Student: How does an antibody grip a surface crowded with negative charge? This site on acyl carrier protein from Thermosynechococcus vestitus is mostly helical and rich in glutamate and aspartate, with a few lysines and hydrophobic side chains among them.

Target: MNQSEILEKVKAIVADQLSVDPEKVVPEASFAEDLNADSLDSVELIMALEEEFGVEIPDEEAEKLKTVQDVLDFINNKVAA

Starting antibody Fv: VH: EVQLQQSGPELVKPGASVKMSCKASGYPSTSFKIHWVKQKPGQGLEWIGYIKFLKDDIKYNEKFKGKATLTSDKSSSTAYMELSSLTSEDSAVYYCARLFVNHYWGQGTLVTVSA VL: DIVMTQSPATLSVTPGDRVSLSCRASQSLVIYVHWYRQKSHESPRLLIKYNSLLLSGIPSRFSGSGSGSDFTLSINSVEPEDVGVYYCQNIKSLEQTFGSGTKLEIK

Structure prediction before any mutation:
Amino acid sequence: MNQSEILEKVKAIVADQLSVDPEKVVPEASFAEDLNADSLDSVELIMALEEEFGVEIPDEEAEKLKTVQDVLDFINNKVAA
Amino acid sequence: EVQLQQSGPELVKPGASVKMSCKASGYPSTSFKIHWVKQKPGQGLEWIGYIKFLKDDIKYNEKFKGKATLTSDKSSSTAYMELSSLTSEDSAVYYCARLFVNHYWGQGTLVTVSA
Amino acid sequence: DIVMTQSPATLSVTPGDRVSLSCRASQSLVIYVHWYRQKSHESPRLLIKYNSLLLSGIPSRFSGSGSGSDFTLSINSVEPEDVGVYYCQNIKSLEQTFGSGTKLEIK
Repeated sequence: MNQSEILEKVKAIVADQLSVDPEKVVPEASFAEDLNADSLDSVELIMALEEEFGVEIPDEEAEKLKTVQDVLDFINNKVAA
Repeated sequence: EVQLQQSGPELVKPGASVKMSCKASGYPSTSFKIHWVKQKPGQGLEWIGYIKFLKDDIKYNEKFKGKATLTSDKSSSTAYMELSSLTSEDSAVYYCARLFVNHYWGQGTLVTVSA
Repeated sequence: DIVMTQSPATLSVTPGDRVSLSCRASQSLVIYVHWYRQKSHESPRLLIKYNSLLLSGIPSRFSGSGSGSDFTLSINSVEPEDVGVYYCQNIKSLEQTFGSGTKLEIK
């Protein structure tokens, strides 16, 4: 899975879960501040990411994922390993 | 496992309203979207709209504004669709579905509008 | 509103044929298209996510291609079990509209 494919999947998942246009899901965007995610949205978002990428995201690591870039970095690290 | 259980078939008269249900089970969180889709006999799928539980996040296909009303009850994890001012054009199977990432469809609710 | 146009409406083929089903969107969807198959008396089943990503359990003879506003679902060698109606779906916008469908039949 290449970097461009990961980006497009993450954008699609975030946009669907938060009901925003995929084009507004940019790497620097904050889930809470820019995309209006709350704690329930965050739970659904983490579950969707785990299923789509076949990864496990423990609660401690999930709390560190504040921006789209944080998610991209996490996924890239997991699939590279 | 997630299951979407829809209410049973409805036989209704023109001009009446009908309200059908879609109960989600195996999913304790209520922060997800339930989509509704119409399929007339022998015809294709037509997206009606979605509702996201616990949020005033509802979107309608423009064609169905004024025809369909989507509501939900978080305590029972049930989504509802009401169709008003029924005509024979409303006779169809109506599906509820979770369409993204987790792809689950209800079994459909048959609505027959007959004089 | 994004209109999804599928062609042909019906496709009759012989087992082993390679087939291609067309889906055109009224706006660019980039890759934000899903593909479904609906068999008689069943709910639709998702086959392909994001234009080209095959779901687990779907035979490798299925593939998706295209980008922008033109998308294609291909079946490399049709099997009798592939009979059904195939739908493309816009997933770029909150309005997740479907195409009109292509019915695949075996001669």

Tutor: Burying a carboxylate strips away its water, so the binder generally has to supply a salt bridge or hydrogen bond in return. Every structure here, and every gain, loss or lack of change, is a computational estimate rather than a measurement. Numbering is sequential along each chain; antibody residues carry VH or VL, and unlabelled ones are the target's.

Student: What does VL L94Q, in CDR-L3, do?

Tutor: It is predicted to be tolerated, with little change. Glutamine rests against Ser19 just as leucine does, suggesting that this contact needn't be hydrophobic. A salt bridge also appears between VL Lys92 and Glu23, but the starting design remains the parent sequence.

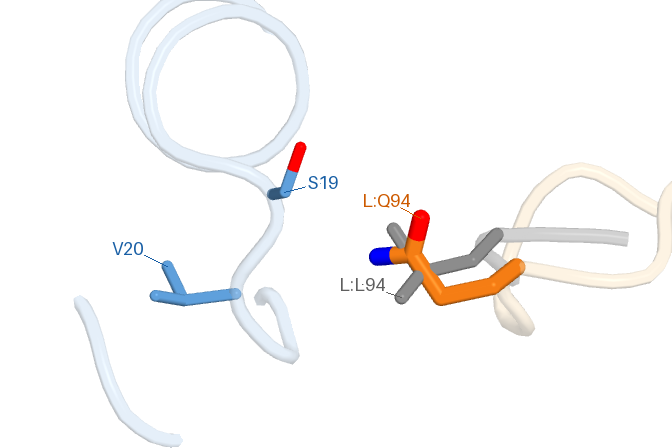
VL L94Q beside Ser19 and Val20, with the old side chain gray, the new one orange and target residues blue. These views use one predicted model apiece and draw its polar contacts as dashes; the text goes by what most predictions agree on, which may be fewer bonds.

Student: And VL Y50K, in CDR-L2?

Tutor: Predicted binding is weaker. The tyrosine lies against Ala12, whereas the lysine variant has no reliable docked position. A flexible, charged chain may cover that small nonpolar spot poorly, and nearby Lys9 could repel it.

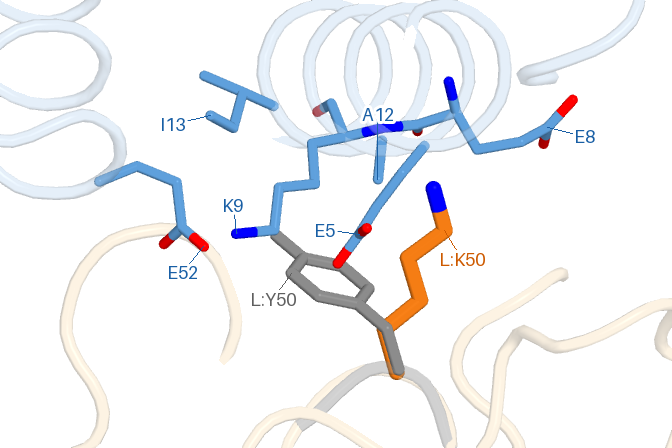
VL Y50K laid onto the parent's pose, near Glu8, Lys9, Ala12 and Glu52.

Student: How about VL Y32K+L53I?

Tutor: The pair is predicted to diminish binding. In the parent sequence, VL Tyr32 of CDR-L1 hydrogen-bonds to Glu8 and touches Ala12 and Pro22, while VL Leu53 of CDR-L2 leans on Lys9. The variant cannot be placed with confidence. Losing tyrosine's combination of ring and hydroxyl is a plausible cause, though the two swaps can't be separated.

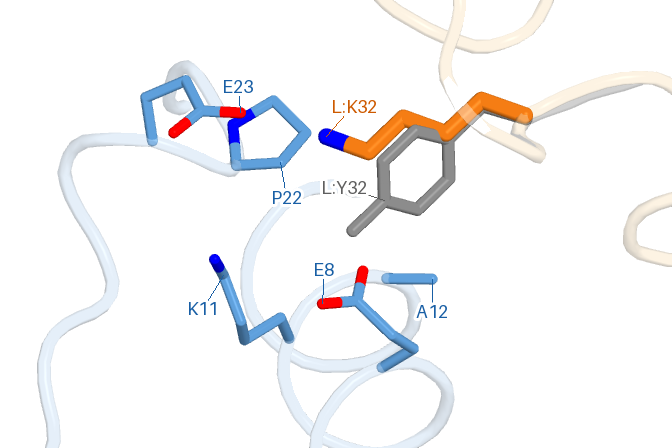
VL Y32K laid onto the parent's pose, near Glu8, Ala12 and Pro22.

Student: What happens with VH D57E, in CDR-H2?

Tutor: Predicted binding stays about the same. The longer acid keeps the hydrogen bond to Ser19, while VL Gln96 loses its own to Asp16. The parent sequence stays as it is.

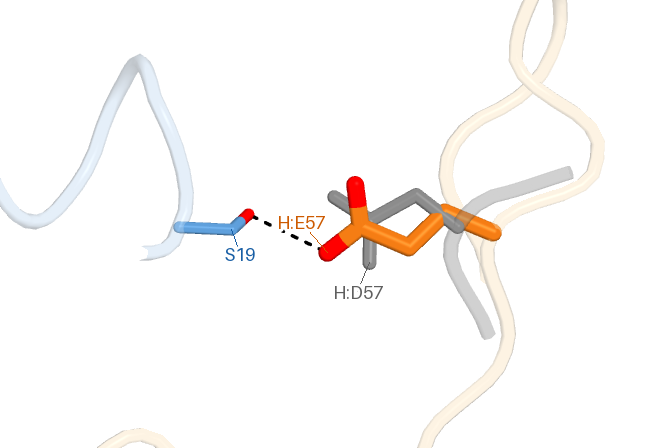
VH D57E next to Ser19.

Student: What about VH F32Y+F100I, in CDR-H1 and CDR-H3?

Tutor: This is predicted to boost binding greatly, and it becomes the parent sequence. VH Phe32 only grazes Glu44, but tyrosine settles against Ala48 and hydrogen-bonds to Glu51. VH Phe100 touches Ala12, Ile13 and Asp16; the smaller isoleucine keeps only Asp16.

The surrounding contacts shift too. VH Lys52 moves its salt bridge from Asp41 to Glu44, and VH Arg98 from Glu44 to Glu51. VL Lys92 meets Pro22, and VL Gln96 lets go of Asp16. Perhaps the added hydroxyl and the reduced bulk let the loops seat better, but neither swap can claim the gain alone.

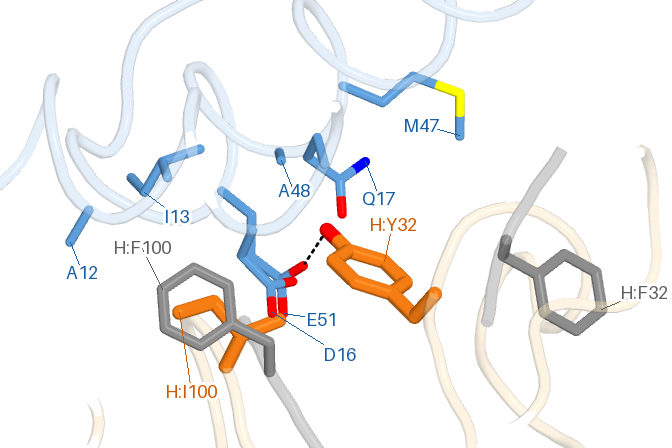
VH F32Y+F100I among Ala12, Ile13, Asp16, Ala48 and Glu51.

Student: Does VH I34M, in CDR-H1, change anything?

Tutor: It is predicted to be neutral. Neither side chain makes lasting contact with the target, and isoleucine stays.

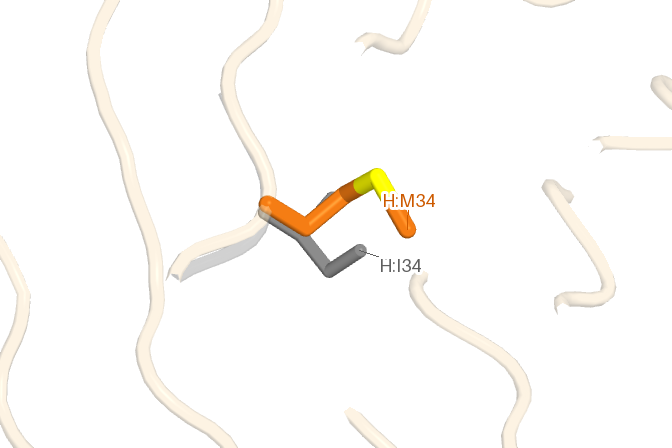
VH I34M, with no target residue close enough to draw.

Student: And VL V30S+N51A, in CDR-L1 and CDR-L2?

Tutor: Together they leave predicted binding essentially unchanged. VL Val30 brushes Glu8 and Glu23, a slight contact that serine gives up, and VL position 51 has no steady contact either way. Elsewhere, VH Lys55 nestles against Asp41. Neither swap is kept.

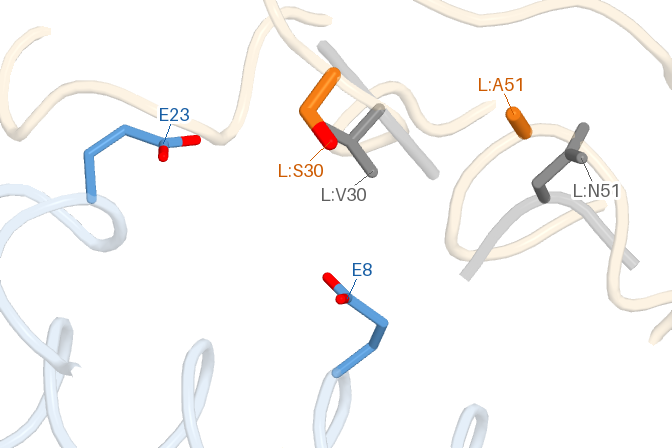
VL V30S+N51A, shown with Glu8 and Glu23.

Student: What of VL L29I, in CDR-L1?

Tutor: The swap is predicted to be tolerated, without benefit. It exchanges one hydrophobic isomer for another where neither engages the target, and the parent sequence keeps leucine.

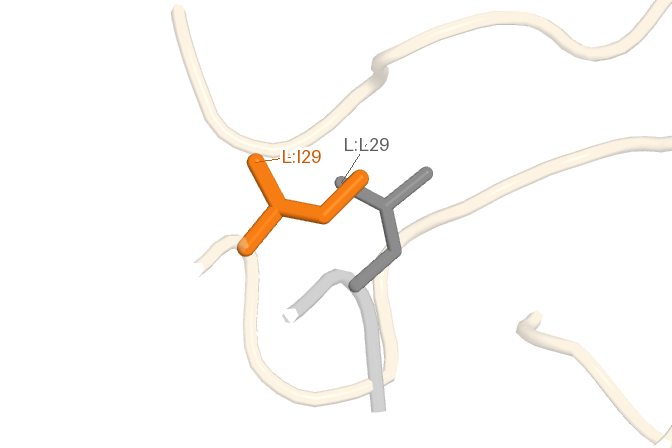
VL L29I, with no target residue near enough to show.

Student: How does VH N102G, in CDR-H3, fare?

Tutor: It is predicted to be damaging. Asparagine hydrogen-bonds to Glu51, whereas glycine makes a backbone hydrogen bond to Glu52. Its neighbour VH Val101 also trades contact with Glu51 for Ala48. The backbone bond seems a poor replacement for that hold on Glu51, and glycine may loosen the loop.

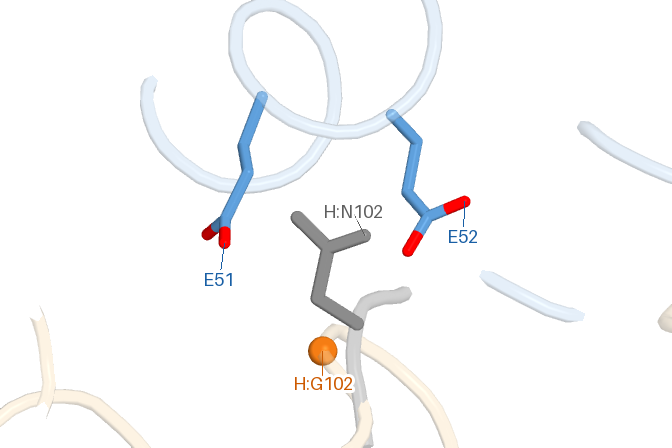
VH N102G beside Glu51 and Glu52.

Student: Suppose we combine VH V101P + VL K92Y, in CDR-H3 and CDR-L3?

Tutor: Predicted binding comes out weaker. VH Val101 touches Ile13, Glu51 and Glu52, while proline exchanges Glu52 for Ala48. Tyrosine at VL position 92 stays against Pro22 but replaces lysine's salt bridge to Glu23 with a hydrogen bond. VH Ser31 also loses its backbone hydrogen bond to Gln17. Either swap could be responsible.

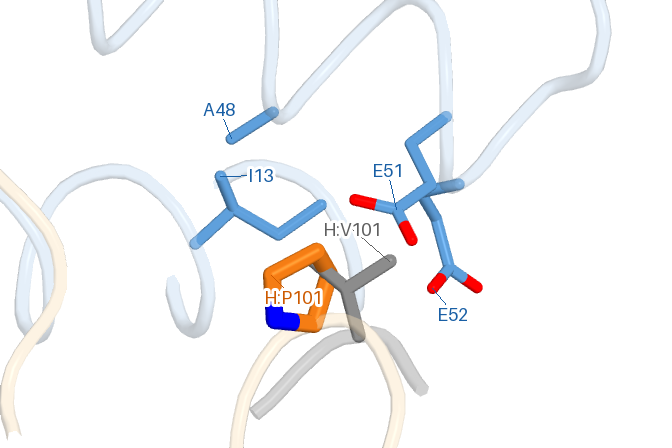
VH V101P with Ile13, Ala48, Glu51 and Glu52.

Student: And VH S31D + VL Y50V?

Tutor: These are predicted to diminish binding sharply, and no trustworthy complex emerges. VH Ser31, in CDR-H1, bonds to Gln17 through the backbone and sits against Glu44, so aspartate would probably bring like charges together. Valine, meanwhile, removes the ring that VL Tyr50 lays across Lys9 and Ala12. Both are plausible costs, and their shares are unknown.

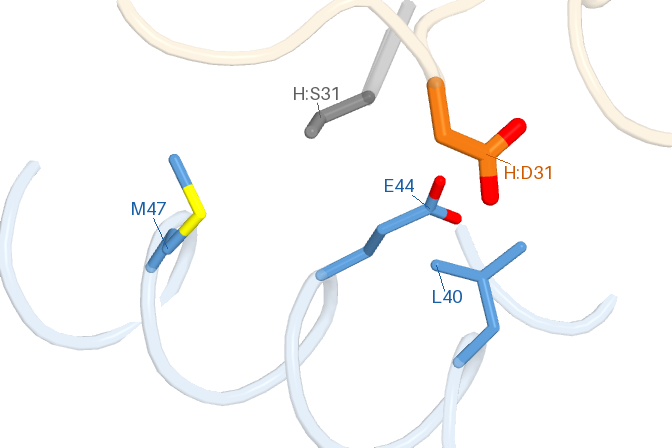
VH S31D laid onto the parent's pose, near Leu40, Glu44 and Met47.

Student: What comes of VH Y32W + VL L94N?

Tutor: Predicted binding is far weaker, and the variant's placement is uncertain. Tryptophan is bulkier than VH Tyr32 and lacks the hydroxyl that reaches Glu51, so it may fit badly by Ala48. Asparagine replaces the leucine touching Ser19. Since glutamine is tolerated there in the starting design, I suspect the tryptophan more, though that is only an inference.

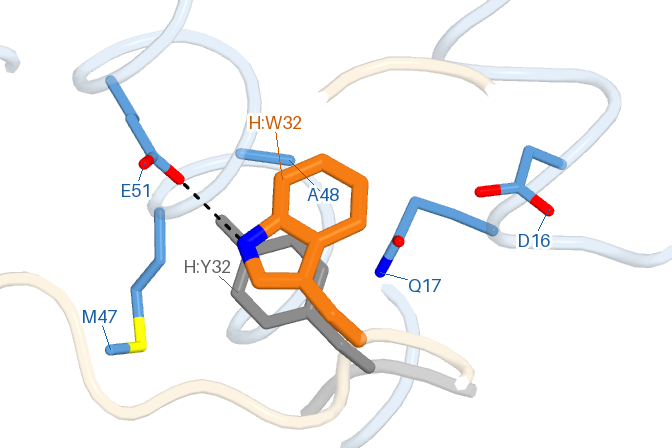
VH Y32W among Gln17, Met47, Ala48 and Glu51.

Student: What does VL L53E do?

Tutor: It is predicted to be advantageous, and this variant becomes the parent sequence. Leucine merely leans on Lys9, whereas glutamate forms a salt bridge with it. That pairing apparently outweighs the like charge of nearby Glu52, which VL Lys49 may help offset. Elsewhere, VL Val30 gains contact with Glu8, and VL Lys92 eases away from Pro22 and Glu23. Even on an acidic target, the local charge seems to be what counts.

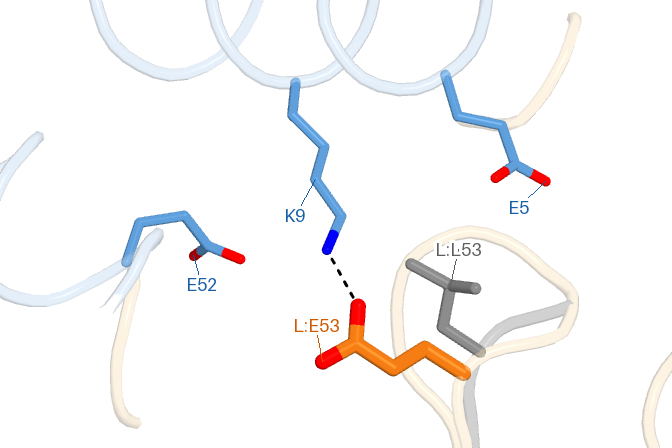
VL L53E with Glu5, Lys9 and Glu52.

Student: How does VH V101P + VL K92Y behave in this parent sequence?

Tutor: The combination is again predicted to be damaging. VH Val101 now touches Ile13, Ala48, Glu51 and Glu52, and proline loses Ile13. Tyrosine lies against Pro22, which VL Lys92 hardly reaches, yet the pair still falls short.

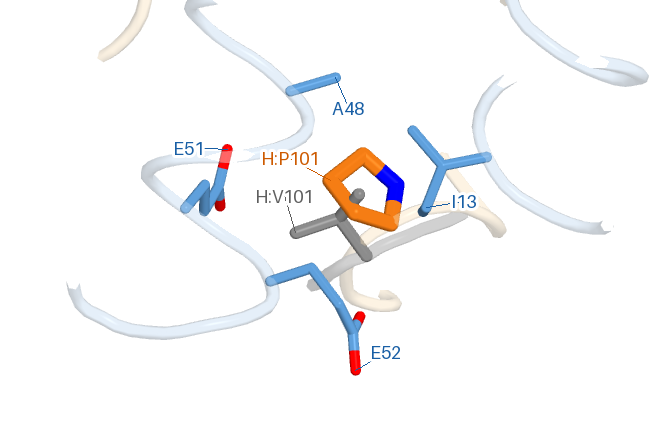
VH V101P from the paired swap, near Ile13, Ala48, Glu51 and Glu52.

Student: And VH V101P alone?

Tutor: By itself it is predicted to diminish binding, so the loss doesn't require the VL swap. Contact with Ile13 disappears again. However, proline keeps that contact in the earlier parent sequence, where the pair also does worse. A broader explanation may be that proline constrains the CDR-H3 backbone and removes an amide hydrogen.

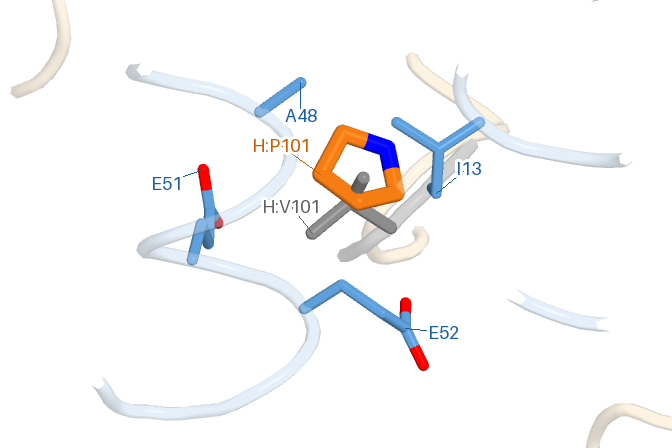
VH V101P alone, facing Ile13, Ala48, Glu51 and Glu52.

Student: What about VH D57E in this background?

Tutor: Here predicted binding is weaker. Both acids hydrogen-bond to Ser19, so the contacts don't explain the drop. The same swap is neutral in the starting design, which suggests that its effect depends on the rest of the interface.

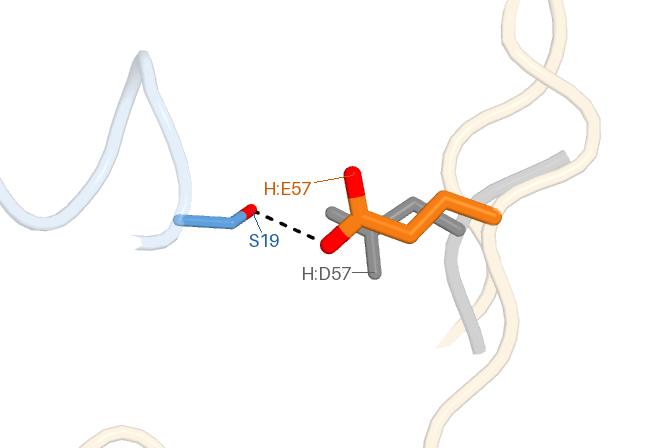
VH D57E in the updated parent sequence, beside Ser19.

Student: Which design comes out best overall?

Tutor: The one carrying VH F32Y+F100I and VL L53E. Its predicted binding is far stronger than the starting design's, although the modelled interface is only moderately certain.

Final antibody Fv: VH: EVQLQQSGPELVKPGASVKMSCKASGYPSTSYKIHWVKQKPGQGLEWIGYIKFLKDDIKYNEKFKGKATLTSDKSSSTAYMELSSLTSEDSAVYYCARLIVNHYWGQGTLVTVSA VL: DIVMTQSPATLSVTPGDRVSLSCRASQSLVIYVHWYRQKSHESPRLLIKYNSELLSGIPSRFSGSGSGSDFTLSINSVEPEDVGVYYCQNIKSLEQTFGSGTKLEIK

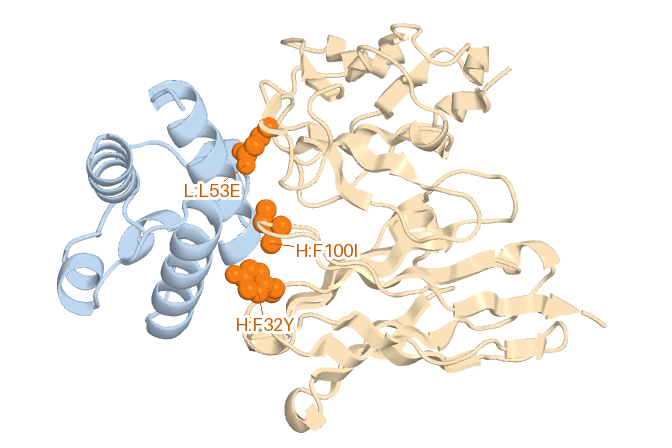
The whole final complex, with the target pale blue, the binder pale orange and side chains that differ from the start as orange spheres.

Student: So what does this target want from a binder?

Tutor: The predictions favor charges matched to their immediate neighbours. VH Lys33 pairs with Asp16, VH Lys52 with Glu44, VH Lys55 with Asp38 and Asp41, VH Arg98 with Glu51, and VL Lys49 with Glu52, though no swap tests these directly. Opposite Lys9, an acid at VL position 53 is preferred to leucine.

They also favor tyrosines over the small nonpolar patches: VH Tyr32 by Ala48, bonding to Glu51 and supported only in company with VH Ile100; VL Tyr32 by Glu8 and Ala12; and VL Tyr50 by Lys9. In CDR-H3, they favor compact, hydrophobic VH Val101 and hydrogen-bonding VH Asn102, and in CDR-H2 the short acid VH Asp57 beside Ser19.

They argue against proline at VH position 101, glycine at VH position 102 and lysine at VL position 50. On evidence from paired swaps only, they also discourage an acid at VH position 31, tryptophan at VH position 32, lysine at VL position 32 and valine at VL position 50. Swaps at positions with little or no target contact make little predicted difference.